Student: The target is an EfeO-type cupredoxin-like domain-containing protein from a Chitinophagaceae bacterium.

Target sequence: MITRFSASKGILCTLLTALTFFTACEKSNPSNPAQGGQLPTRYVTIRDTAIIPSVLTIAVGNSITFLNQSASVKSVVSDDSTTILTGPIAPGASFFYKKDTTGTFGYRCLEDPLLRGTIIINP

Starting nanobody, numbered sequentially along the chain: QVQLQESGGGLVQAGGSLKLSCTASGLTSSLKIMGWFRQIARKKREFVASIYTVNGKTNYLDSVKGRFIISRDDAKNTLYLQMNSLKPEDTAVYYCAASSEIRVIWKVEGYDYWGQGTQVTVSS

Predicted starting complex, target first:
Amino acid sequence: MITRFSASKGILCTLLTALTFFTACEKSNPSNPAQGGQLPTRYVTIRDTAIIPSVLTIAVGNSITFLNQSASVKSVVSDDSTTILTGPIAPGASFFYKKDTTGTFGYRCLEDPLLRGTIIINP
Amino acid sequence: QVQLQESGGGLVQAGGSLKLSCTASGLTSSLKIMGWFRQIARKKREFVASIYTVNGKTNYLDSVKGRFIISRDDAKNTLYLQMNSLKPEDTAVYYCAASSEIRVIWKVEGYDYWGQGTQVTVSS
Repeated sequence: MITRFSASKGILCTLLTALTFFTACEKSNPSNPAQGGQLPTRYVTIRDTAIIPSVLTIAVGNSITFLNQSASVKSVVSDDSTTILTGPIAPGASFFYKKDTTGTFGYRCLEDPLLRGTIIINP
Repeated sequence: QVQLQESGGGLVQAGGSLKLSCTASGLTSSLKIMGWFRQIARKKREFVASIYTVNGKTNYLDSVKGRFIISRDDAKNTLYLQMNSLKPEDTAVYYCAASSEIRVIWKVEGYDYWGQGTQVTVSS
């Protein structure tokens, strides 16, 4: 339990490891750029017919949350089969991704290969 | 080609434990997914657990999560399933499975190689 989170009205992340936690979800919008010098929140939302945004560019060291807002399980795998490999994400669940790597990584959902996108990780 | 051989099945009382092993031979360096399925009599094979070889991430059927532990010994090319707190409904033939490609891990179609199966019987 970390009391270091200021009681900002935006967000209370209560207990991280128990998977809950809203680690990044809140009242909140997908973007919270004014939060205390933190890097912007980065989301990839998986819907039944689309992934939003289809191209996401981030700096190395940032994290990404894959949020499954579709009706069925989705697994995200990068075209290289190693850089992004989430395993199954249940409907309504999310997957936190962070790697110290750079490059351009196409990916797809294993369950529906027409659902695809690109993550660009800049130095 | 890859050959898989399971061992460690048997009869155990409810609440007991068993550890299954699956030894892989052949072109094992190409494997990207390994996992366990089970077949209860007259039902389809169902996913139990899997592991990605590249990063060790594991996935479990909800009803076994917390009771079963999948693991892998790379040096021995052996996949394990530690089964704890066994229940009569865990009675099944357990199959080791593997694939050289990343596919949907909870479906049998995601796996190219299969063992012959080992019987696990949990008595009440």

Tutor: Every structure and outcome here is computed, and none has been checked by experiment.

Student: The first round gives the binder serine in place of Lys57 in CDR2, plus histidine in place of Val104 and leucine in place of Ile105 in CDR3. The starting design has no reliable pose, so their contacts are unknown. Will the target be bound less tightly?

Tutor: Yes, less tightly, by prediction. The variant has no reliable pose either, and the three mutations cannot be judged separately.

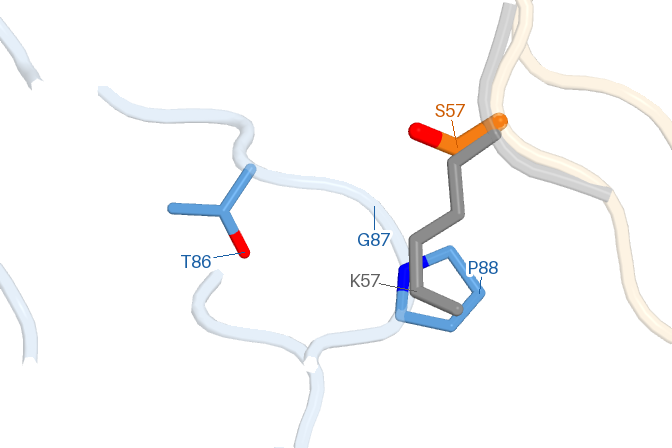
Serine in place of Lys57 near target Thr86, Gly87 and Pro88, with the old side chain gray, the new one orange and the target's residues blue. Throughout, dashed lines are the polar contacts of just the one model drawn; the text goes by what most predictions agree on, which may be fewer bonds.

Student: Should tyrosine in place of Val104, on its own, be considered a gain-of-binding variant?

Tutor: No, it is predicted to lose binding. Its placement stays uncertain, so no contacts explain the loss, though the ring may be too bulky here.

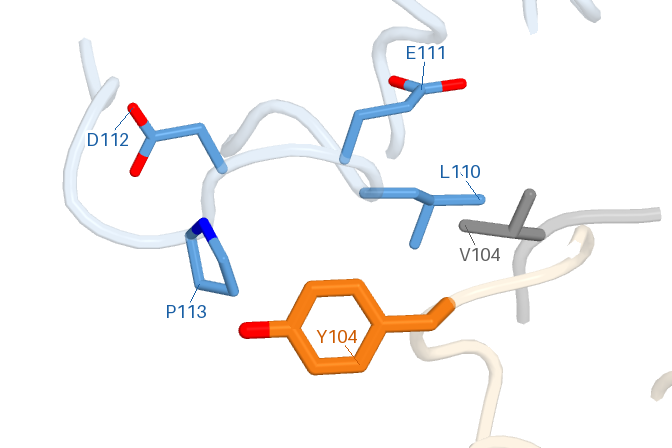
Tyrosine in place of Val104, with target Leu110, Glu111, Asp112 and Pro113.

Student: Does asparagine in place of Trp106, another CDR3 residue with unknown partners, improve complementarity?

Tutor: No, modelled binding worsens, again without a trustworthy pose. Trading a broad aromatic ring for a small amide may remove useful packing surface.

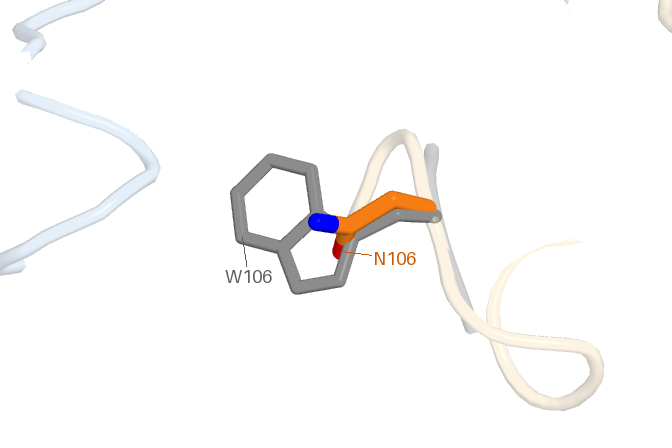
Asparagine in place of Trp106, with no target residue near enough to draw.

Student: Is binding lower or higher with isoleucine in place of Val104, whose contacts are still undefined?

Tutor: Higher, in the prediction, and this becomes the incumbent. A credible pose appears, with Ile104 against the target's Leu110 and Glu111. Isoleucine keeps valine's branched, nonpolar character and adds one carbon, probably enough to reach the leucine and the hydrocarbon stem of the glutamate.

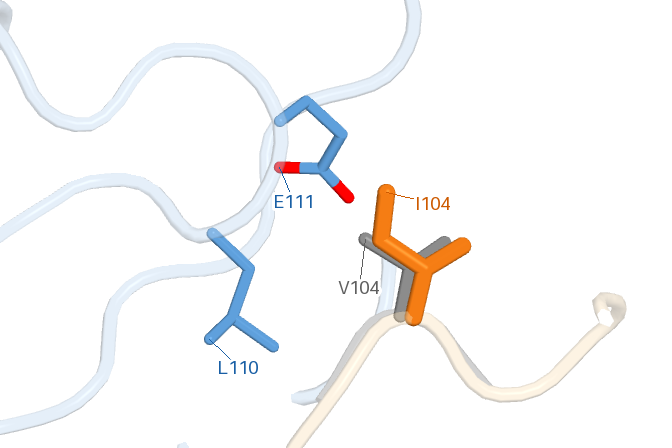
Isoleucine in place of Val104, with target Leu110 and Glu111.

Student: In that pose, the binder's Trp106 rests against target Val73, Pro88 and Glu111. Is the variant with tyrosine in place of Trp106 a stronger binder than the incumbent?

Tutor: Yes, it is predicted to be much stronger, and it is carried forward. Tyr106 keeps all three contacts and adds a hydrogen bond to Glu111. The ring likely preserves the packing on valine and proline while its hydroxyl gives the glutamate a polar partner.

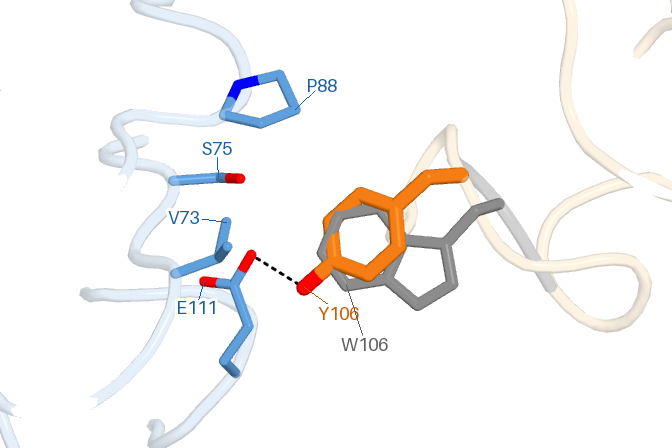
Tyrosine in place of Trp106, with target Val73, Ser75, Pro88 and Glu111.

Student: Next come threonine in place of Asn59, asparagine in place of Ile105 and asparagine in place of Tyr106. All three old residues touch target Pro88, and the tyrosine also meets Val73 and Glu111. Will the target be bound less tightly?

Tutor: Yes, far less tightly in the model, and the pose becomes unreliable. Changing three neighbors of Pro88 probably dismantles the packing around it, though no single mutation can be blamed.

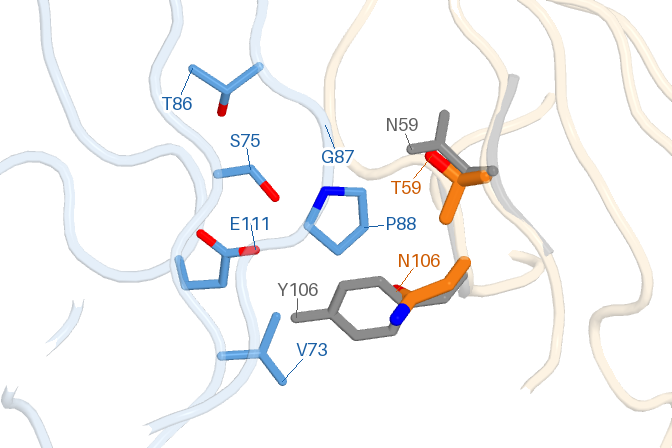
Asparagine in place of Tyr106 and threonine in place of Asn59, with target residues including Val73, Pro88 and Glu111.

Student: Consider methionine in place of Ile105, which lies against target Pro88. Should that count as a gain-of-binding variant?

Tutor: No, predicted binding is about neutral, so the incumbent stays. Met105 still meets Pro88, suggesting that either nonpolar chain can serve. Elsewhere, the binder's Asn55 gains contact with target Leu85 and a hydrogen bond to its backbone, while binder Lys57 picks up target Gly87 and binder Tyr52 loses it.

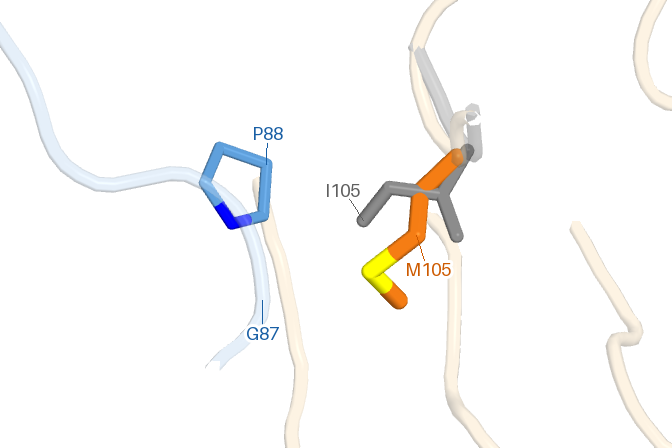
Methionine in place of Ile105, with target Gly87 and Pro88.

Student: Val54 in the binder's CDR2 touches target Thr82. Does isoleucine in place of Val54 improve complementarity?

Tutor: No, computed binding is essentially unchanged, and valine stays. Ile54 touches the same threonine, and its extra carbon apparently finds nothing more to cover.

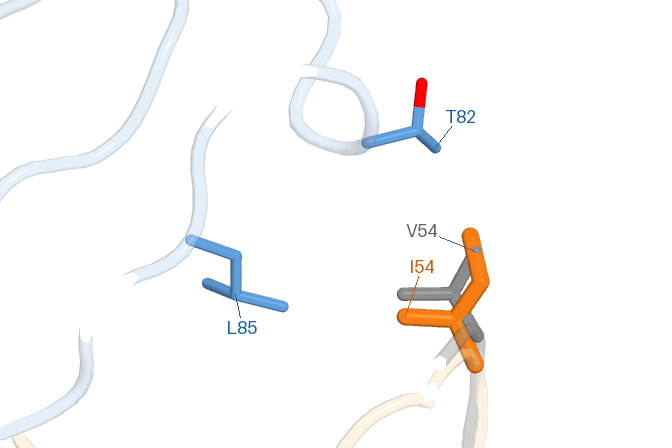
Isoleucine in place of Val54, with target Thr82 and Leu85.

Student: Tyr52, also in CDR2, lies against target Leu85 and Gly87. Is binding lower or higher with leucine in place of Tyr52?

Tutor: Much lower, as predicted, and no dependable pose remains. Nonpolar character alone seems insufficient. Glycine leaves the backbone exposed, and a flat ring may cover it better than a branched chain can.

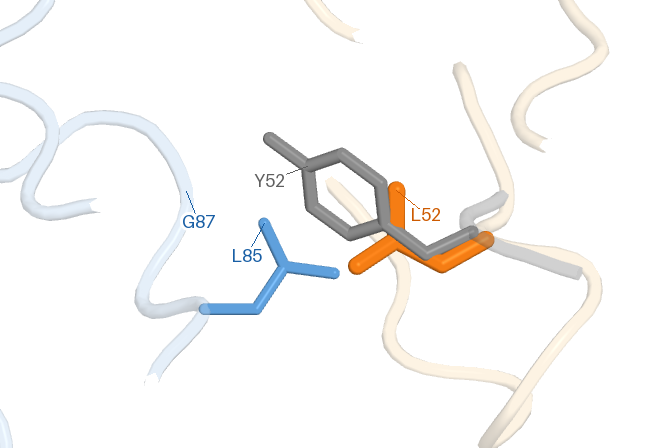
Leucine in place of Tyr52, with target Leu85 and Gly87.

Student: At that same Leu85 and Gly87 patch, does aspartate in place of Tyr52 make a stronger binder than the incumbent?

Tutor: No, it is expected to be far weaker, and its placement is uncertain. Aspartate is short and charged, probably a poor substitute for a ring on this uncharged surface.

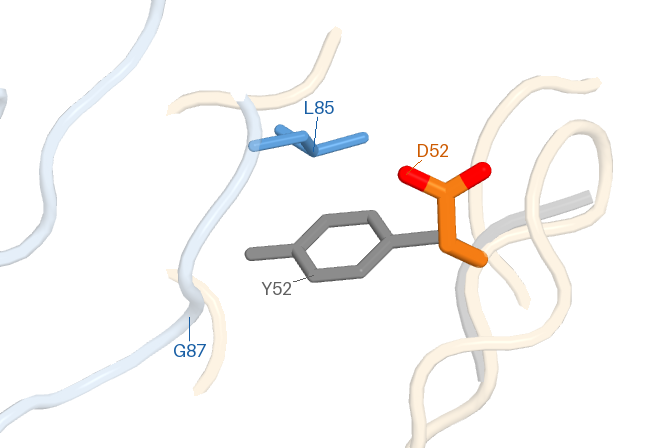
Aspartate in place of Tyr52, with target Leu85 and Gly87.

Student: With tryptophan in place of Tyr52, the side chain facing those two residues stays aromatic. Will the target be bound less tightly?

Tutor: Yes, much less tightly, according to the prediction. Trp52 keeps Leu85 but loses Gly87, and a new contact between the binder's Ile102 and target Leu110 does not compensate. With leucine and aspartate also faring badly, the site appears to need tyrosine's particular size and shape, and perhaps its hydroxyl.

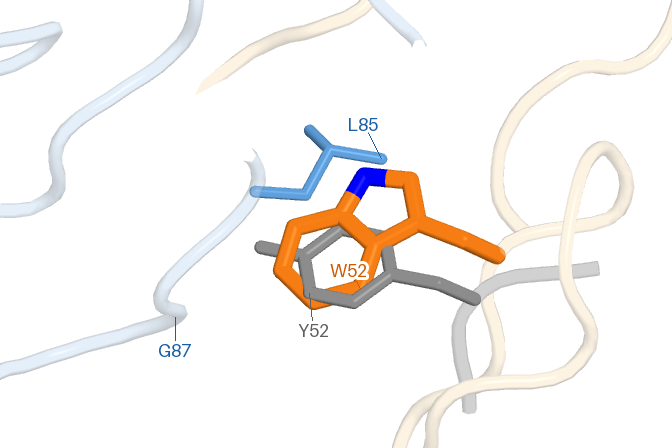
Tryptophan in place of Tyr52, with target Leu85 and Gly87.

Student: This round combines arginine in place of Lys32 in CDR1, aspartate in place of Lys57 and lysine in place of Arg103. Lys32 has no consistent partner, Lys57 rests on target Thr86 and Phe95, and Arg103 grazes target Leu110. Should this be considered a gain-of-binding variant?

Tutor: Yes, it gains predicted binding, and all three mutations enter the incumbent. The pose shifts, and Arg32 forms a hydrogen bond to the backbone of target Ser81. Asp57 leaves the old partners and only brushes Leu85, while Lys103 still grazes Leu110. Arginine's long reach and hydrogen-bond donors may help, but no variant isolates its contribution.

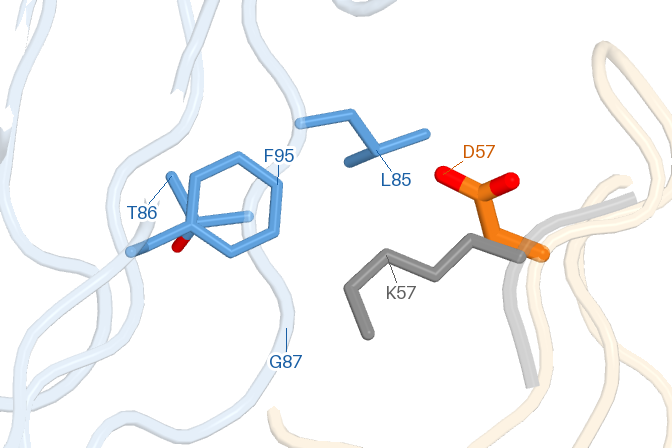
Aspartate in place of Lys57, with target Leu85, Thr86, Gly87 and Phe95.

Student: Now take alanine in place of Tyr52, serine in place of Ile104 and methionine in place of Tyr106. The old residues cover, respectively, target Leu85 and Gly87; Leu110 and Glu111; and Val73, Pro88 and Glu111, with a hydrogen bond to the last. Does complementarity improve?

Tutor: No, modelled binding worsens sharply, and the pose is no longer credible. Two rings and a branched nonpolar chain disappear together, likely weakening several anchors, though their shares are unknown.

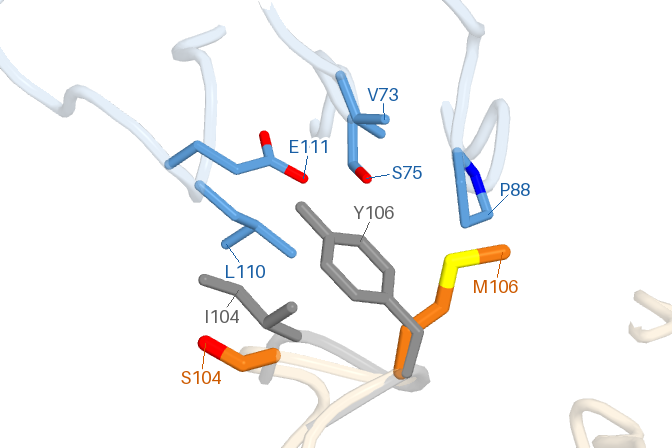
Methionine in place of Tyr106 and serine in place of Ile104, with target Val73, Ser75, Pro88, Leu110 and Glu111.

Student: Ile33 in the binder's CDR1 makes no lasting contact with the target. Is binding lower or higher with methionine in place of Ile33?

Tutor: Neither; the prediction is essentially the same, and isoleucine stays. Although the pose shifts, Met33 finds no regular partner either, which probably explains the tolerance.

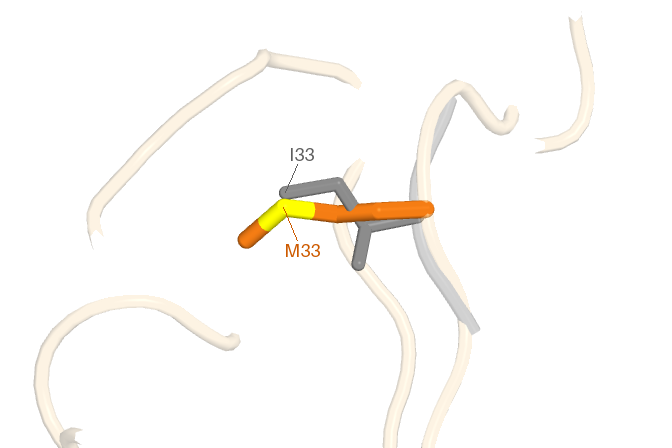
Methionine in place of Ile33, with no target residue close enough to show.

Student: Does threonine in place of Ile104, which sits against target Leu110 and Glu111, make a stronger binder than the incumbent?

Tutor: No, it is predicted to be far weaker, with no convincing pose. Threonine is branched too, but shorter and polar. Given that valine also trails isoleucine and tyrosine trails valine, this spot seems to favor a nonpolar chain of just the right reach.

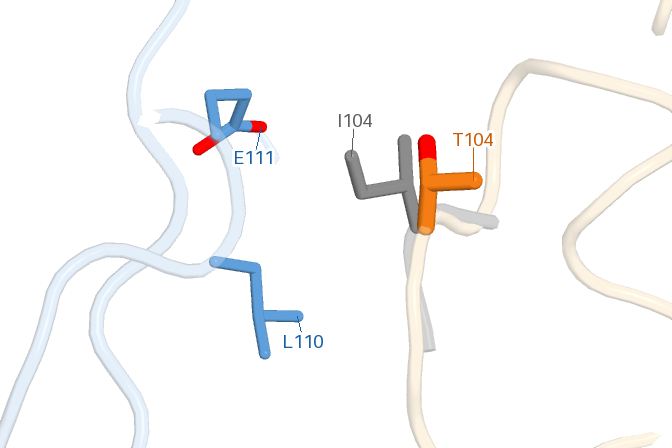
Threonine in place of Ile104, with target Leu110 and Glu111.

Student: Which design comes out best overall?

Tutor: The one carrying Arg32, Asp57, Lys103, Ile104 and Tyr106. Its predicted binding is far better than the starting design's, and its interface is modelled with confidence.

Final sequence: QVQLQESGGGLVQAGGSLKLSCTASGLTSSLRIMGWFRQIARKKREFVASIYTVNGDTNYLDSVKGRFIISRDDAKNTLYLQMNSLKPEDTAVYYCAASSEIKIIYKVEGYDYWGQGTQVTVSS

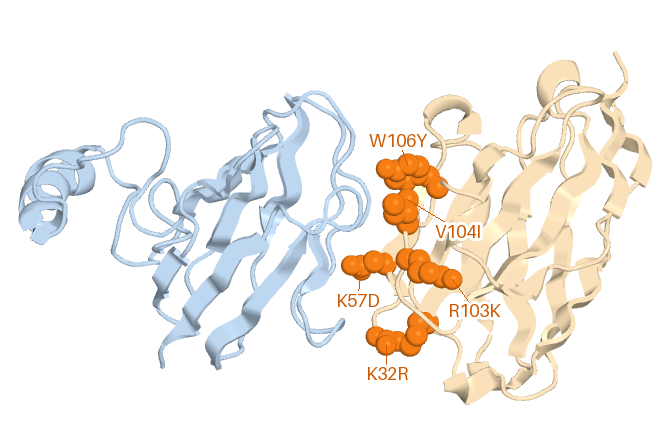
The final complex, with the target pale blue, the binder pale orange and the side chains that differ from the start as orange spheres.

Student: What does this target want from a binder?

Tutor: The predictions favor closely fitted, mostly nonpolar packing with a few hydrogen bonds. Three binder positions stand out: tyrosine at 106, covering target Val73 and Pro88 and hydrogen-bonding to Glu111; isoleucine at 104, against Leu110 and Glu111; and tyrosine at 52, over Leu85 and Gly87.

Around them, binder position 105 accepts isoleucine or methionine against target Pro88, and 54 accepts valine or isoleucine against Thr82. The binder's Asn59 also touches Pro88, its Ile102 meets Val77 and Leu85, and its Arg32 bonds to the Ser81 backbone, though their individual worth is untested.

The predictions argue against small polar residues at the three main positions, and against leucine at 52. Extra bulk is disfavored too, whether as tryptophan at 52 or 106 or as tyrosine at 104.